# Shaping a minibinder against a Knr4/Smi1-like protein

A tryptophan on a β-strand marks the binding site on our target, a Knr4/Smi1-like domain-containing protein. Its partner is a 74-residue minibinder. Every structure and binding effect here is computed, and none is measured by experiment.

Target sequence: MWTEAVTALPGTTLFQPPASEQSLVHCATVLGHPLPADLAALLRESNGIEGEYGDGLIWSAERIASENQSLRADAELATLYMPFDPLLFFADAGNGDLFALLARIDRPDVLVWNHEDDSRTWVAPSLAKYLEWWLTGRIEL

Starting binder: HKTERERRIEEAESISDKVIEKVREALERHGIDTEGFTRDQLLRNGNFIENPETKTYYVIIDGKLFEIYNELDQ

Co-folded model of the target and the binder:
Amino acid sequence: MWTEAVTALPGTTLFQPPASEQSLVHCATVLGHPLPADLAALLRESNGIEGEYGDGLIWSAERIASENQSLRADAELATLYMPFDPLLFFADAGNGDLFALLARIDRPDVLVWNHEDDSRTWVAPSLAKYLEWWLTGRIEL
Amino acid sequence: HKTERERRIEEAESISDKVIEKVREALERHGIDTEGFTRDQLLRNGNFIENPETKTYYVIIDGKLFEIYNELDQ
């Protein structure tokens, strides 16, 4: 259970009602590809998870759809940054940086996008390890 | 007077050039000829991803992930 695993980790987290299957289908439709399996399973338990200061530890399905659509569609950013469509952003680090999964490649790696220099950096081997390592302070930005 | 948005765009353009150079160098070190790739093709189809713990690099081109080793770490 995703929510049980997160509850066992340090810090105060706030859960949401489960995402409906209709919300998950809408998100995948907006994005043009399926959600990664672990993320979809987590959202079926809680439609997003907020951290202690209201930061998006895991965004809701609706926020995932809108944020990724906005970044992928912005023509000015497309001339300045590497493409965003290979990435699926799902959380914020609280400093403007965003966490991402690979959108279309069947690997569970978690990356961070640095908003200052556009670097894309591996930070965890899976969504479960992202939650553990971020909440315990192992991921340093 | 530059706006905050204009300043961010200029900074991002500089970063993109550095990333493009790194992507070209990495691909060519692994035997992939990038002469036929436009900047747009690299920017639109590539992502340069760094894993600083294992010193492994990845690049995504045309929906494929290529694993690139850091040759300086030999």
């Amino acid at each position: 259970m995703w929510t049980e695993a997160v509850t066992a980790l340090p810090g105060t987290t706030l859960f949401q009602p489960p995402a409906s299957e209709q919300s998950l289908v809408h998100c995948a439709t907006v994005l043009g590809h399926p959600l990664p399996a672990d993320l979809a399973a987590l959202l079926r338990e809680s439609n997003g998870i907020e951290g202690e200061y209201g930061d998006g530890l895991i965004w809701s399905a609706e926020r995932i759809a809108s944020e990724n659509q906005s970044l992928r569609a912005d023509a000015e950013l497309a001339t300045l940054y590497m493409p965003f469509d290979p990435l699926l952003f799902f959380a914020d680090a609280g400093n403007g940086d965003l966490f991402a999964l690979l959108a279309r490649i069947d690997r569970p790696d978690v990356l961070v996008w640095n908003h200052e220099d556009d670097s894309r950096t591996w930070v965890a081997p899976s969504l479960a390890k992202y939650l553990e390592w971020w909440l315990t302070g192992r991921i340093e930005l | 007077h530059k706006t905050e948005r204009e300043r961010r765009i200029e900074e991002a353009e500089s970063i993109s050039d550095k990333v493009i150079e790194k992507v070209r160098e990495a691909l060519e070190r692994h035997g992939i000829d990038t002469e036929g790739f436009t900047r747009d093709q690299l920017l639109r189809n590539g992502n340069f991803i760094e894993n600083p713990e294992t010193k492994t690099y990845y690049v995504i081109i045309d929906g494929k992930l290529f694993e690139i080793y850091n040759e300086l770490d030999q």

At the start, binder Glu50 makes backbone hydrogen bonds with target Arg120 and Trp122, pairing strand with strand. On either side, binder Ile49 rests against target Leu111 and Arg120, and binder Asn51 lies on Trp122. Each step is compared with the running best, and only improvements are carried forward.

## Step 1: Gly63 to Val

The Val63 variant shows poorer predicted binding and is set aside. Gly63 sits in a binder loop and grazes target Ile105, whereas valine leaves the binder without a reliable placement. Glycine allows backbone angles that are awkward for a β-branched residue, so loop strain is a possible cause.

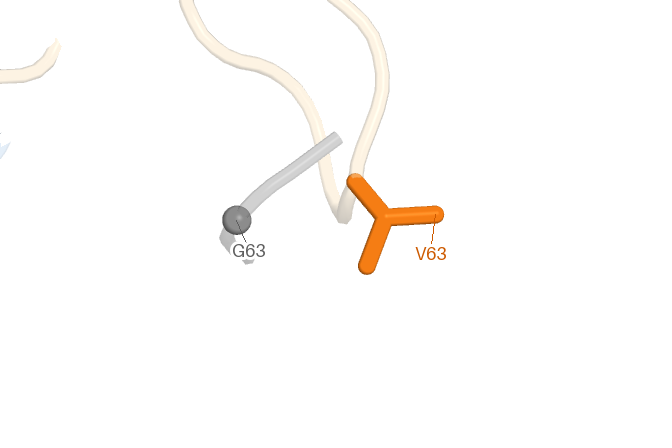
Gly63 to Val, laid onto the earlier pose, with the old residue gray and the new one orange; target residues, blue in the close-ups, are too distant to appear here. These views use one predicted model apiece and draw its polar contacts as dashes; a bond that most other predictions lack is treated as absent in the text.

## Step 2: Ala12 to Glu

With Ala12 changed to Glu, the complex is predicted to form less readily, so alanine stays. This position in the binder's first helix has no lasting target contact, and the variant cannot be docked with confidence. The contacts do not explain the loss.

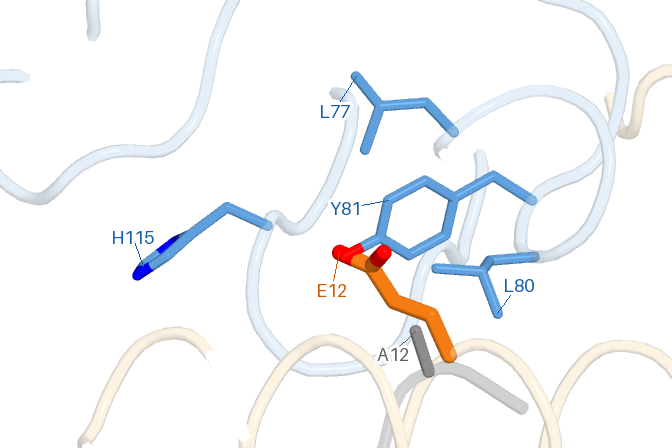
Ala12 to Glu, laid onto the earlier pose, with target Leu77, Leu80, Tyr81 and His115.

## Step 3: Phe66 to Glu

For the Glu66 variant, the modelled interface binds far better, making it the running best. Neither residue at this position in the binder's third strand holds a steady target contact, but the pose shifts. Binder Arg7 now meets target Glu116 and Asp117, and binder Glu11 also reaches Asp117. Binder Asn47 lets go of target Pro83, Pro86 and Arg120. The benefit appears indirect, and the contacts do not reveal why the binder moves.

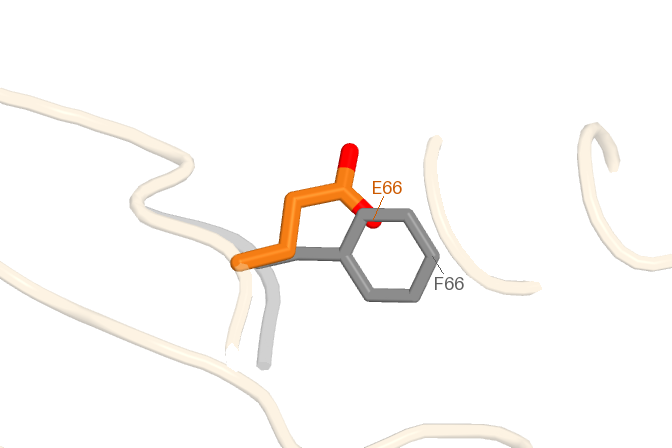
Phe66 to Glu, with no target residue near enough to draw.

## Step 4: Arg7 to Lys

The Lys7 variant is predicted to match the running best and is not kept. In the binder's first helix, Arg7 lies against target Glu116 and Asp117 and hydrogen-bonds to the Glu116 backbone. Lysine keeps the packing and replaces that bond with a salt bridge to Glu116, apparently an even trade.

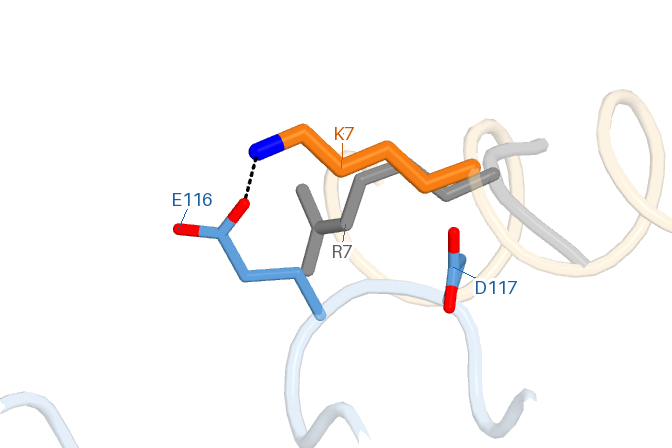
Arg7 to Lys beside target Glu116 and Asp117.

## Step 5: Ile49 to Leu

The Leu49 variant shows far poorer predicted binding and is dropped. Ile49, on the binder's first strand, presses against target Leu111; with leucine, no dependable pose emerges. The two side chains are isomers, so shape probably matters more than size. Isoleucine's branch near the backbone suits a strand and may also fit this surface more closely.

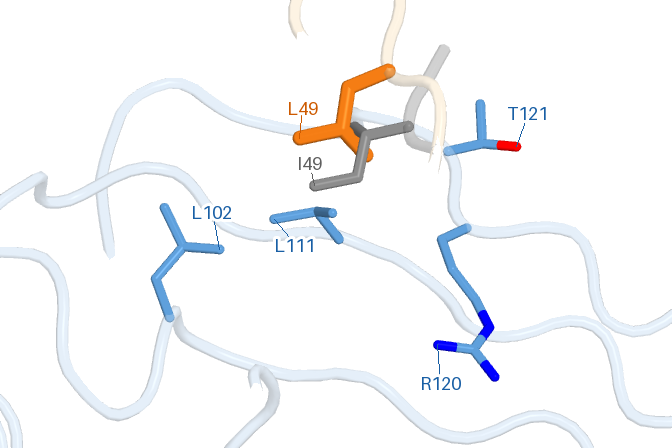
Ile49 to Leu among target Leu102, Leu111, Arg120 and Thr121.

## Step 6: Glu4 to Val

When Glu4 becomes Val, the complex is expected to form more readily, and Val4 joins Glu66 in the running best. Near the start of the binder's first helix, glutamate hydrogen-bonds to target Tyr81, while valine packs against that residue. Covering an aromatic ring may be worth more than a hydrogen bond for which water competes.

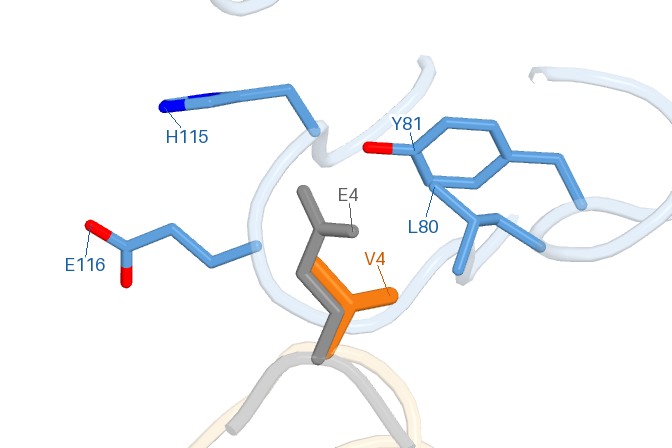
Glu4 to Val with target Leu80, Tyr81, His115 and Glu116.

## Step 7: Leu43 to Phe

For the Phe43 variant, the computed interface binds far worse, so leucine remains. Both side chains, on the binder's third helix, only brush target Met82. Elsewhere, binder Arg8 loses its packing against target Asp117. The larger ring may disturb the binder's own helices, though the contacts alone hardly explain so large a drop.

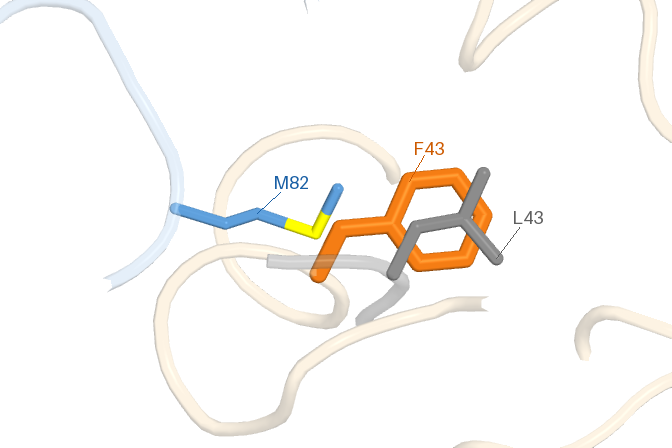
Leu43 to Phe near target Met82.

## Step 8: Gly63 to Asp

In the prediction, the Asp63 variant behaves much like the running best, which keeps glycine. The binder loop exchanges a glancing touch on target Ile105 for packing against target Arg104, showing that glycine is not essential. Binder Arg8 again loses target Asp117, so that loss alone is unlikely to account for the Phe43 result.

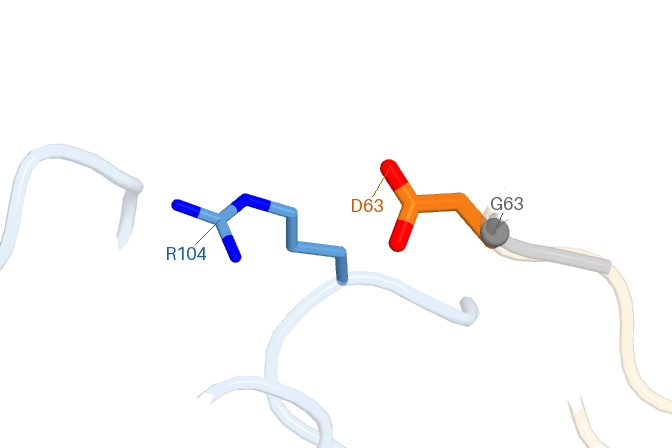
Gly63 to Asp beside target Arg104.

## Step 9: Arg8 to Tyr

The Tyr8 variant shows much poorer computed binding and is discarded. From the binder's first helix, Arg8 hydrogen-bonds to the backbone of target Leu80 and lies along target Asp117 and Asp118. Tyrosine keeps Asp118 and gains target Met82, but gives up the hydrogen bond. That bond and a positive charge beside acidic residues are probably what make arginine valuable.

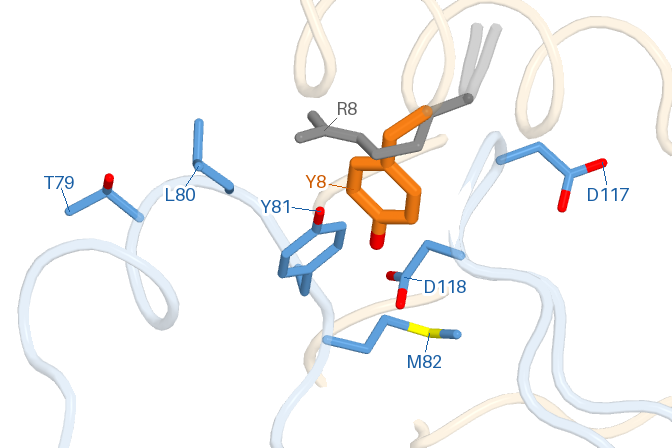
Arg8 to Tyr with target Leu80, Met82, Asp117, Asp118 and their neighbors.

## Step 10: Phe48 to Tyr

With Phe48 changed to Tyr, the complex is predicted to form about as readily, and the running best stands. Either ring, on the binder's first strand, only skims target Met82 and Arg120. The added hydroxyl finds no new target partner.

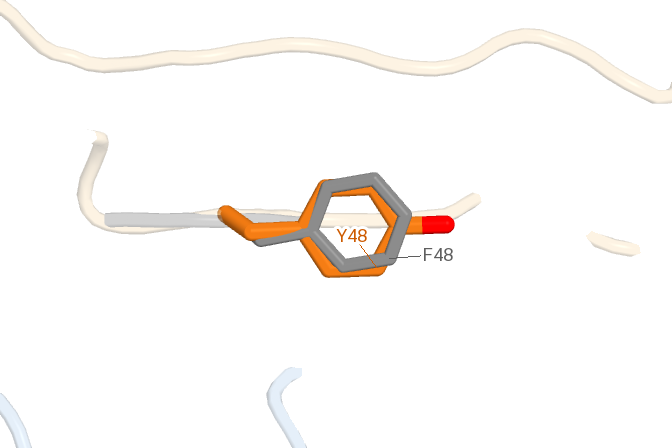
Phe48 to Tyr, with no target residue within drawing range.

## Step 11: Glu11 to Tyr

For the Tyr11 variant, the modelled interface binds better, and the substitution is carried forward with Val4 and Glu66. Glu11, in the binder's first helix, touches target Ser119 but holds a negative charge near target Asp117. Tyrosine packs against both residues. It likely helps by removing repulsion while supplying a broad contact surface.

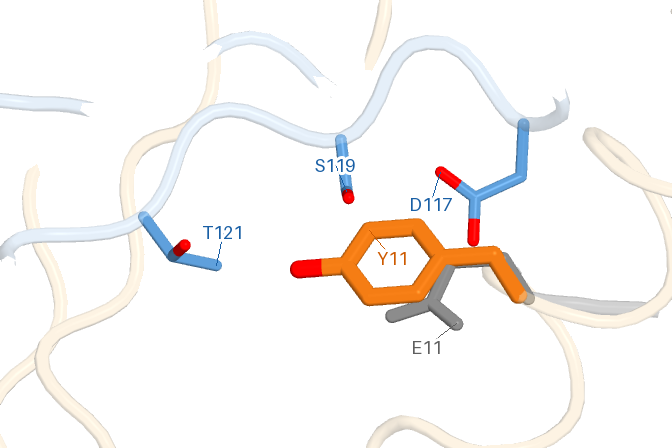
Glu11 to Tyr with target Asp117, Ser119 and Thr121.

## Step 12: Arg7 to Ser

The Ser7 variant is computed to bind about as well as the running best and is not adopted. Binder Arg7 contacts target Glu116 and Asp117, while serine reaches only Asp117. Despite the acidic surroundings, positive charge at this position seems to add little.

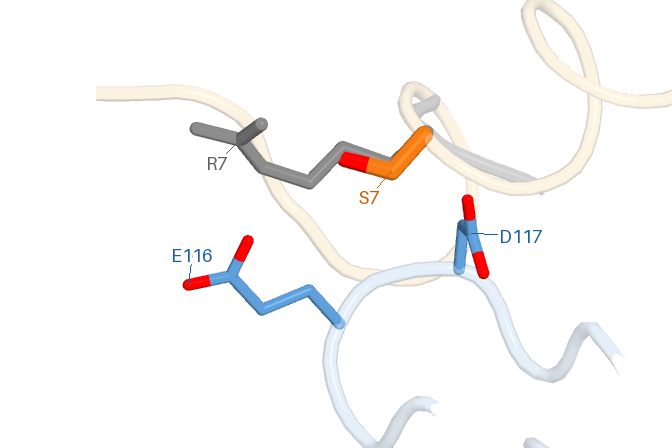
Arg7 to Ser near target Glu116 and Asp117.

## Step 13: Asn51 to Val

The Val51 variant shows far poorer predicted binding, so asparagine is retained. Asn51, on the binder's first strand, rests on target Trp122. Valine makes no persistent target contact, and the binder adopts a different pose. Asparagine's flat amide may suit the tryptophan ring in a way that a more hydrophobic side chain does not reproduce.

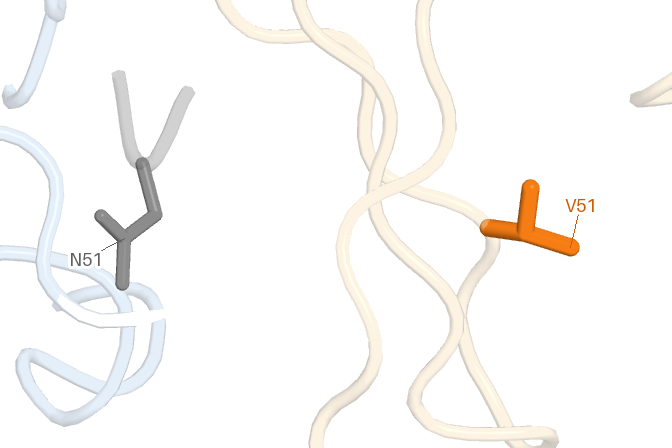
Asn51 to Val, with the old binder laid onto the new pose and no target residue close enough to draw.

## Step 14: Gly63 to Ile

When Gly63 becomes Ile, the complex is expected to form far less readily, and glycine stays. The binder loop trades its light touch on target Ile105 for packing against target Arg104, and binder Asn47 regains a hydrogen bond to target Arg120. These contacts do not explain the decline. Isoleucine, like valine and unlike aspartate, is β-branched, which again suggests loop strain.

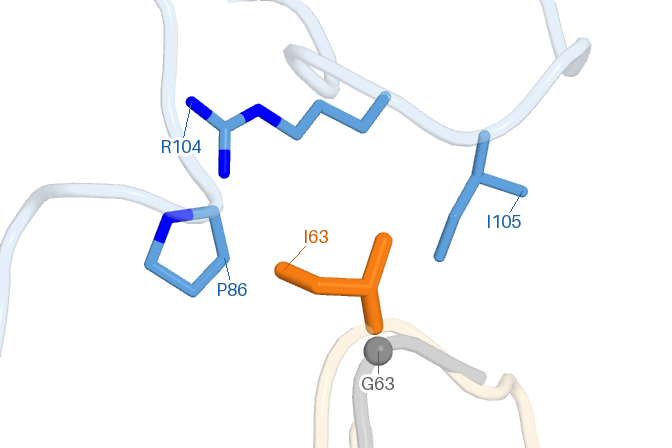
Gly63 to Ile with target Pro86, Arg104 and Ile105.

## Step 15: Val4 to Leu

For the Leu4 variant, the modelled interface binds about the same, so valine remains. Leucine keeps target Tyr81 and also reaches target Leu80, while binder Arg44 gains packing against Tyr81. Covering the tyrosine may already provide most of the benefit available here.

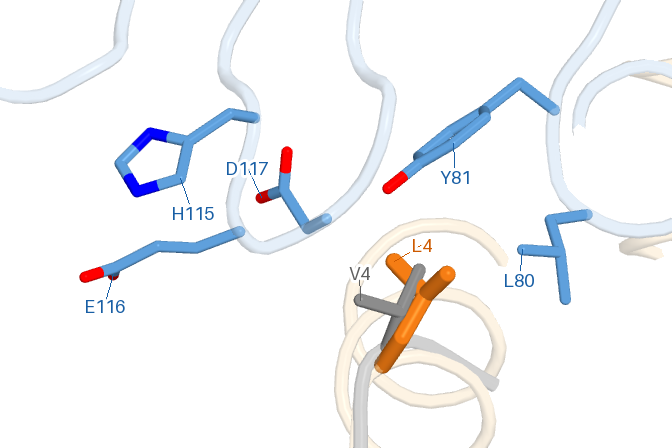
Val4 to Leu with target Leu80, Tyr81, His115, Glu116 and Asp117.

## Step 16: Arg7 to Asp

The Asp7 variant is predicted to be roughly equivalent to the running best, which retains arginine. Like serine, aspartate touches target Asp117 and loses target Glu116. Even charge reversal is tolerated, perhaps because water screens this binder position.

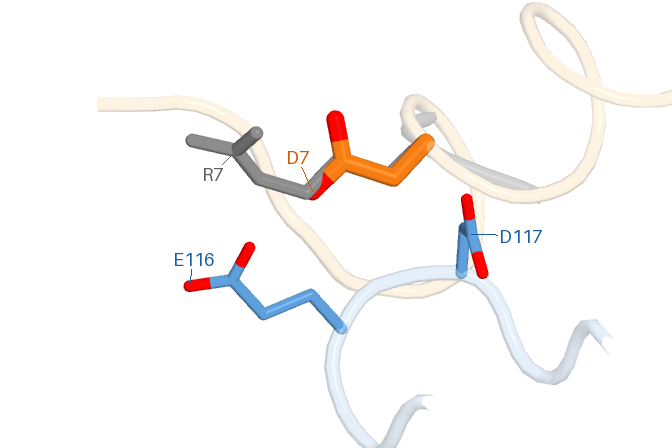
Arg7 to Asp beside target Glu116 and Asp117.

## Step 17: Gly63 to Gln

The Gln63 variant shows essentially unchanged predicted binding and is not kept. Where glycine grazes target Ile105, glutamine lightly touches both it and target Arg104. Glutamine is large but has no β-branch, supporting the inference that branching matters more than size in this binder loop.

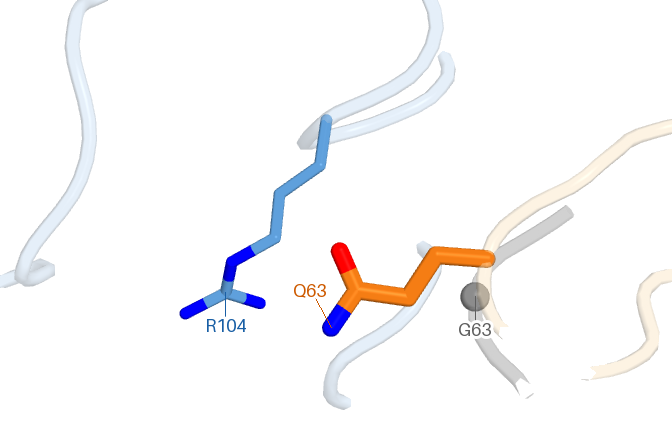
Gly63 to Gln near target Arg104.

## Step 18: Asn51 to Phe

With Asn51 changed to Phe, the complex is predicted to form far less readily, so asparagine stays. Binder Asn51 sits against target Trp122, but the variant has no trustworthy pose. Aromatic stacking might seem attractive, yet this result and that for valine suggest a preference for asparagine's shape or polarity.

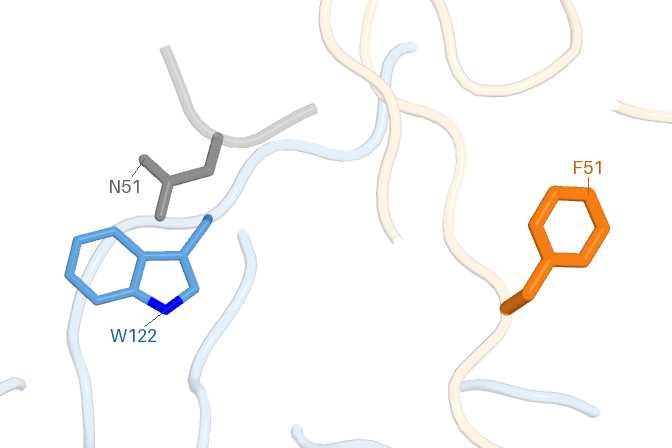
Asn51 to Phe, laid onto the earlier pose, with target Trp122.

## The resulting design

The overall best combines Glu4 to Val, Glu11 to Tyr and Phe66 to Glu. It is predicted to bind far better than the start, and its interface is modelled with confidence.

Final binder: HKTVRERRIEYAESISDKVIEKVREALERHGIDTEGFTRDQLLRNGNFIENPETKTYYVIIDGKLEEIYNELDQ

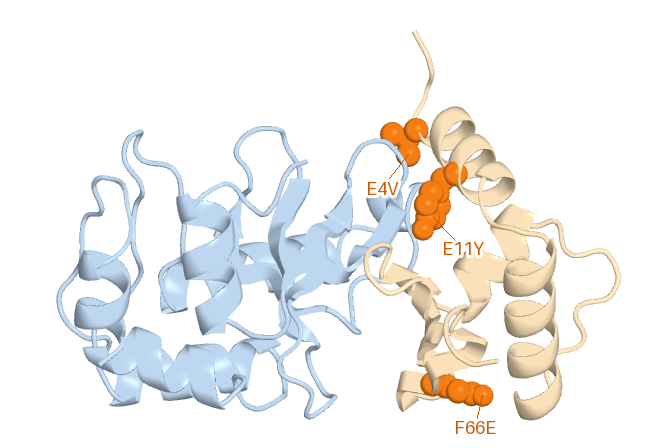
The final complex, with the target pale blue, the binder pale orange and the side chains of binder Val4, Tyr11 and Glu66 as orange spheres.

## What this target wants from a binder

The predictions favor a binder strand paired, through the Glu50 backbone, with target Arg120 and Trp122. Its side chains need a close fit: isoleucine at position 49 against target Leu111, and asparagine at 51 against Trp122. Around this strand, binder Glu53 forms a salt bridge with target Arg138, binder Ile60 and Leu65 cover target Ile105, and binder Arg44 hydrogen-bonds to the backbone of target Tyr81, although no step tests those residues.

On the binder's first helix, the predictions favor an aliphatic residue at position 4 against target Tyr81, arginine at 8 reaching the backbone of target Leu80, and tyrosine over glutamate at 11 beside target Asp117. Binder position 7 accepts varied sizes and charges, and 48 takes phenylalanine or tyrosine. Away from direct contact, glutamate is strongly preferred to phenylalanine at 66.

The binder substitutions that the predictions disfavor are leucine at 49, valine or phenylalanine at 51, tyrosine at 8, phenylalanine at 43, glutamate at 12, and the β-branched valine and isoleucine at 63.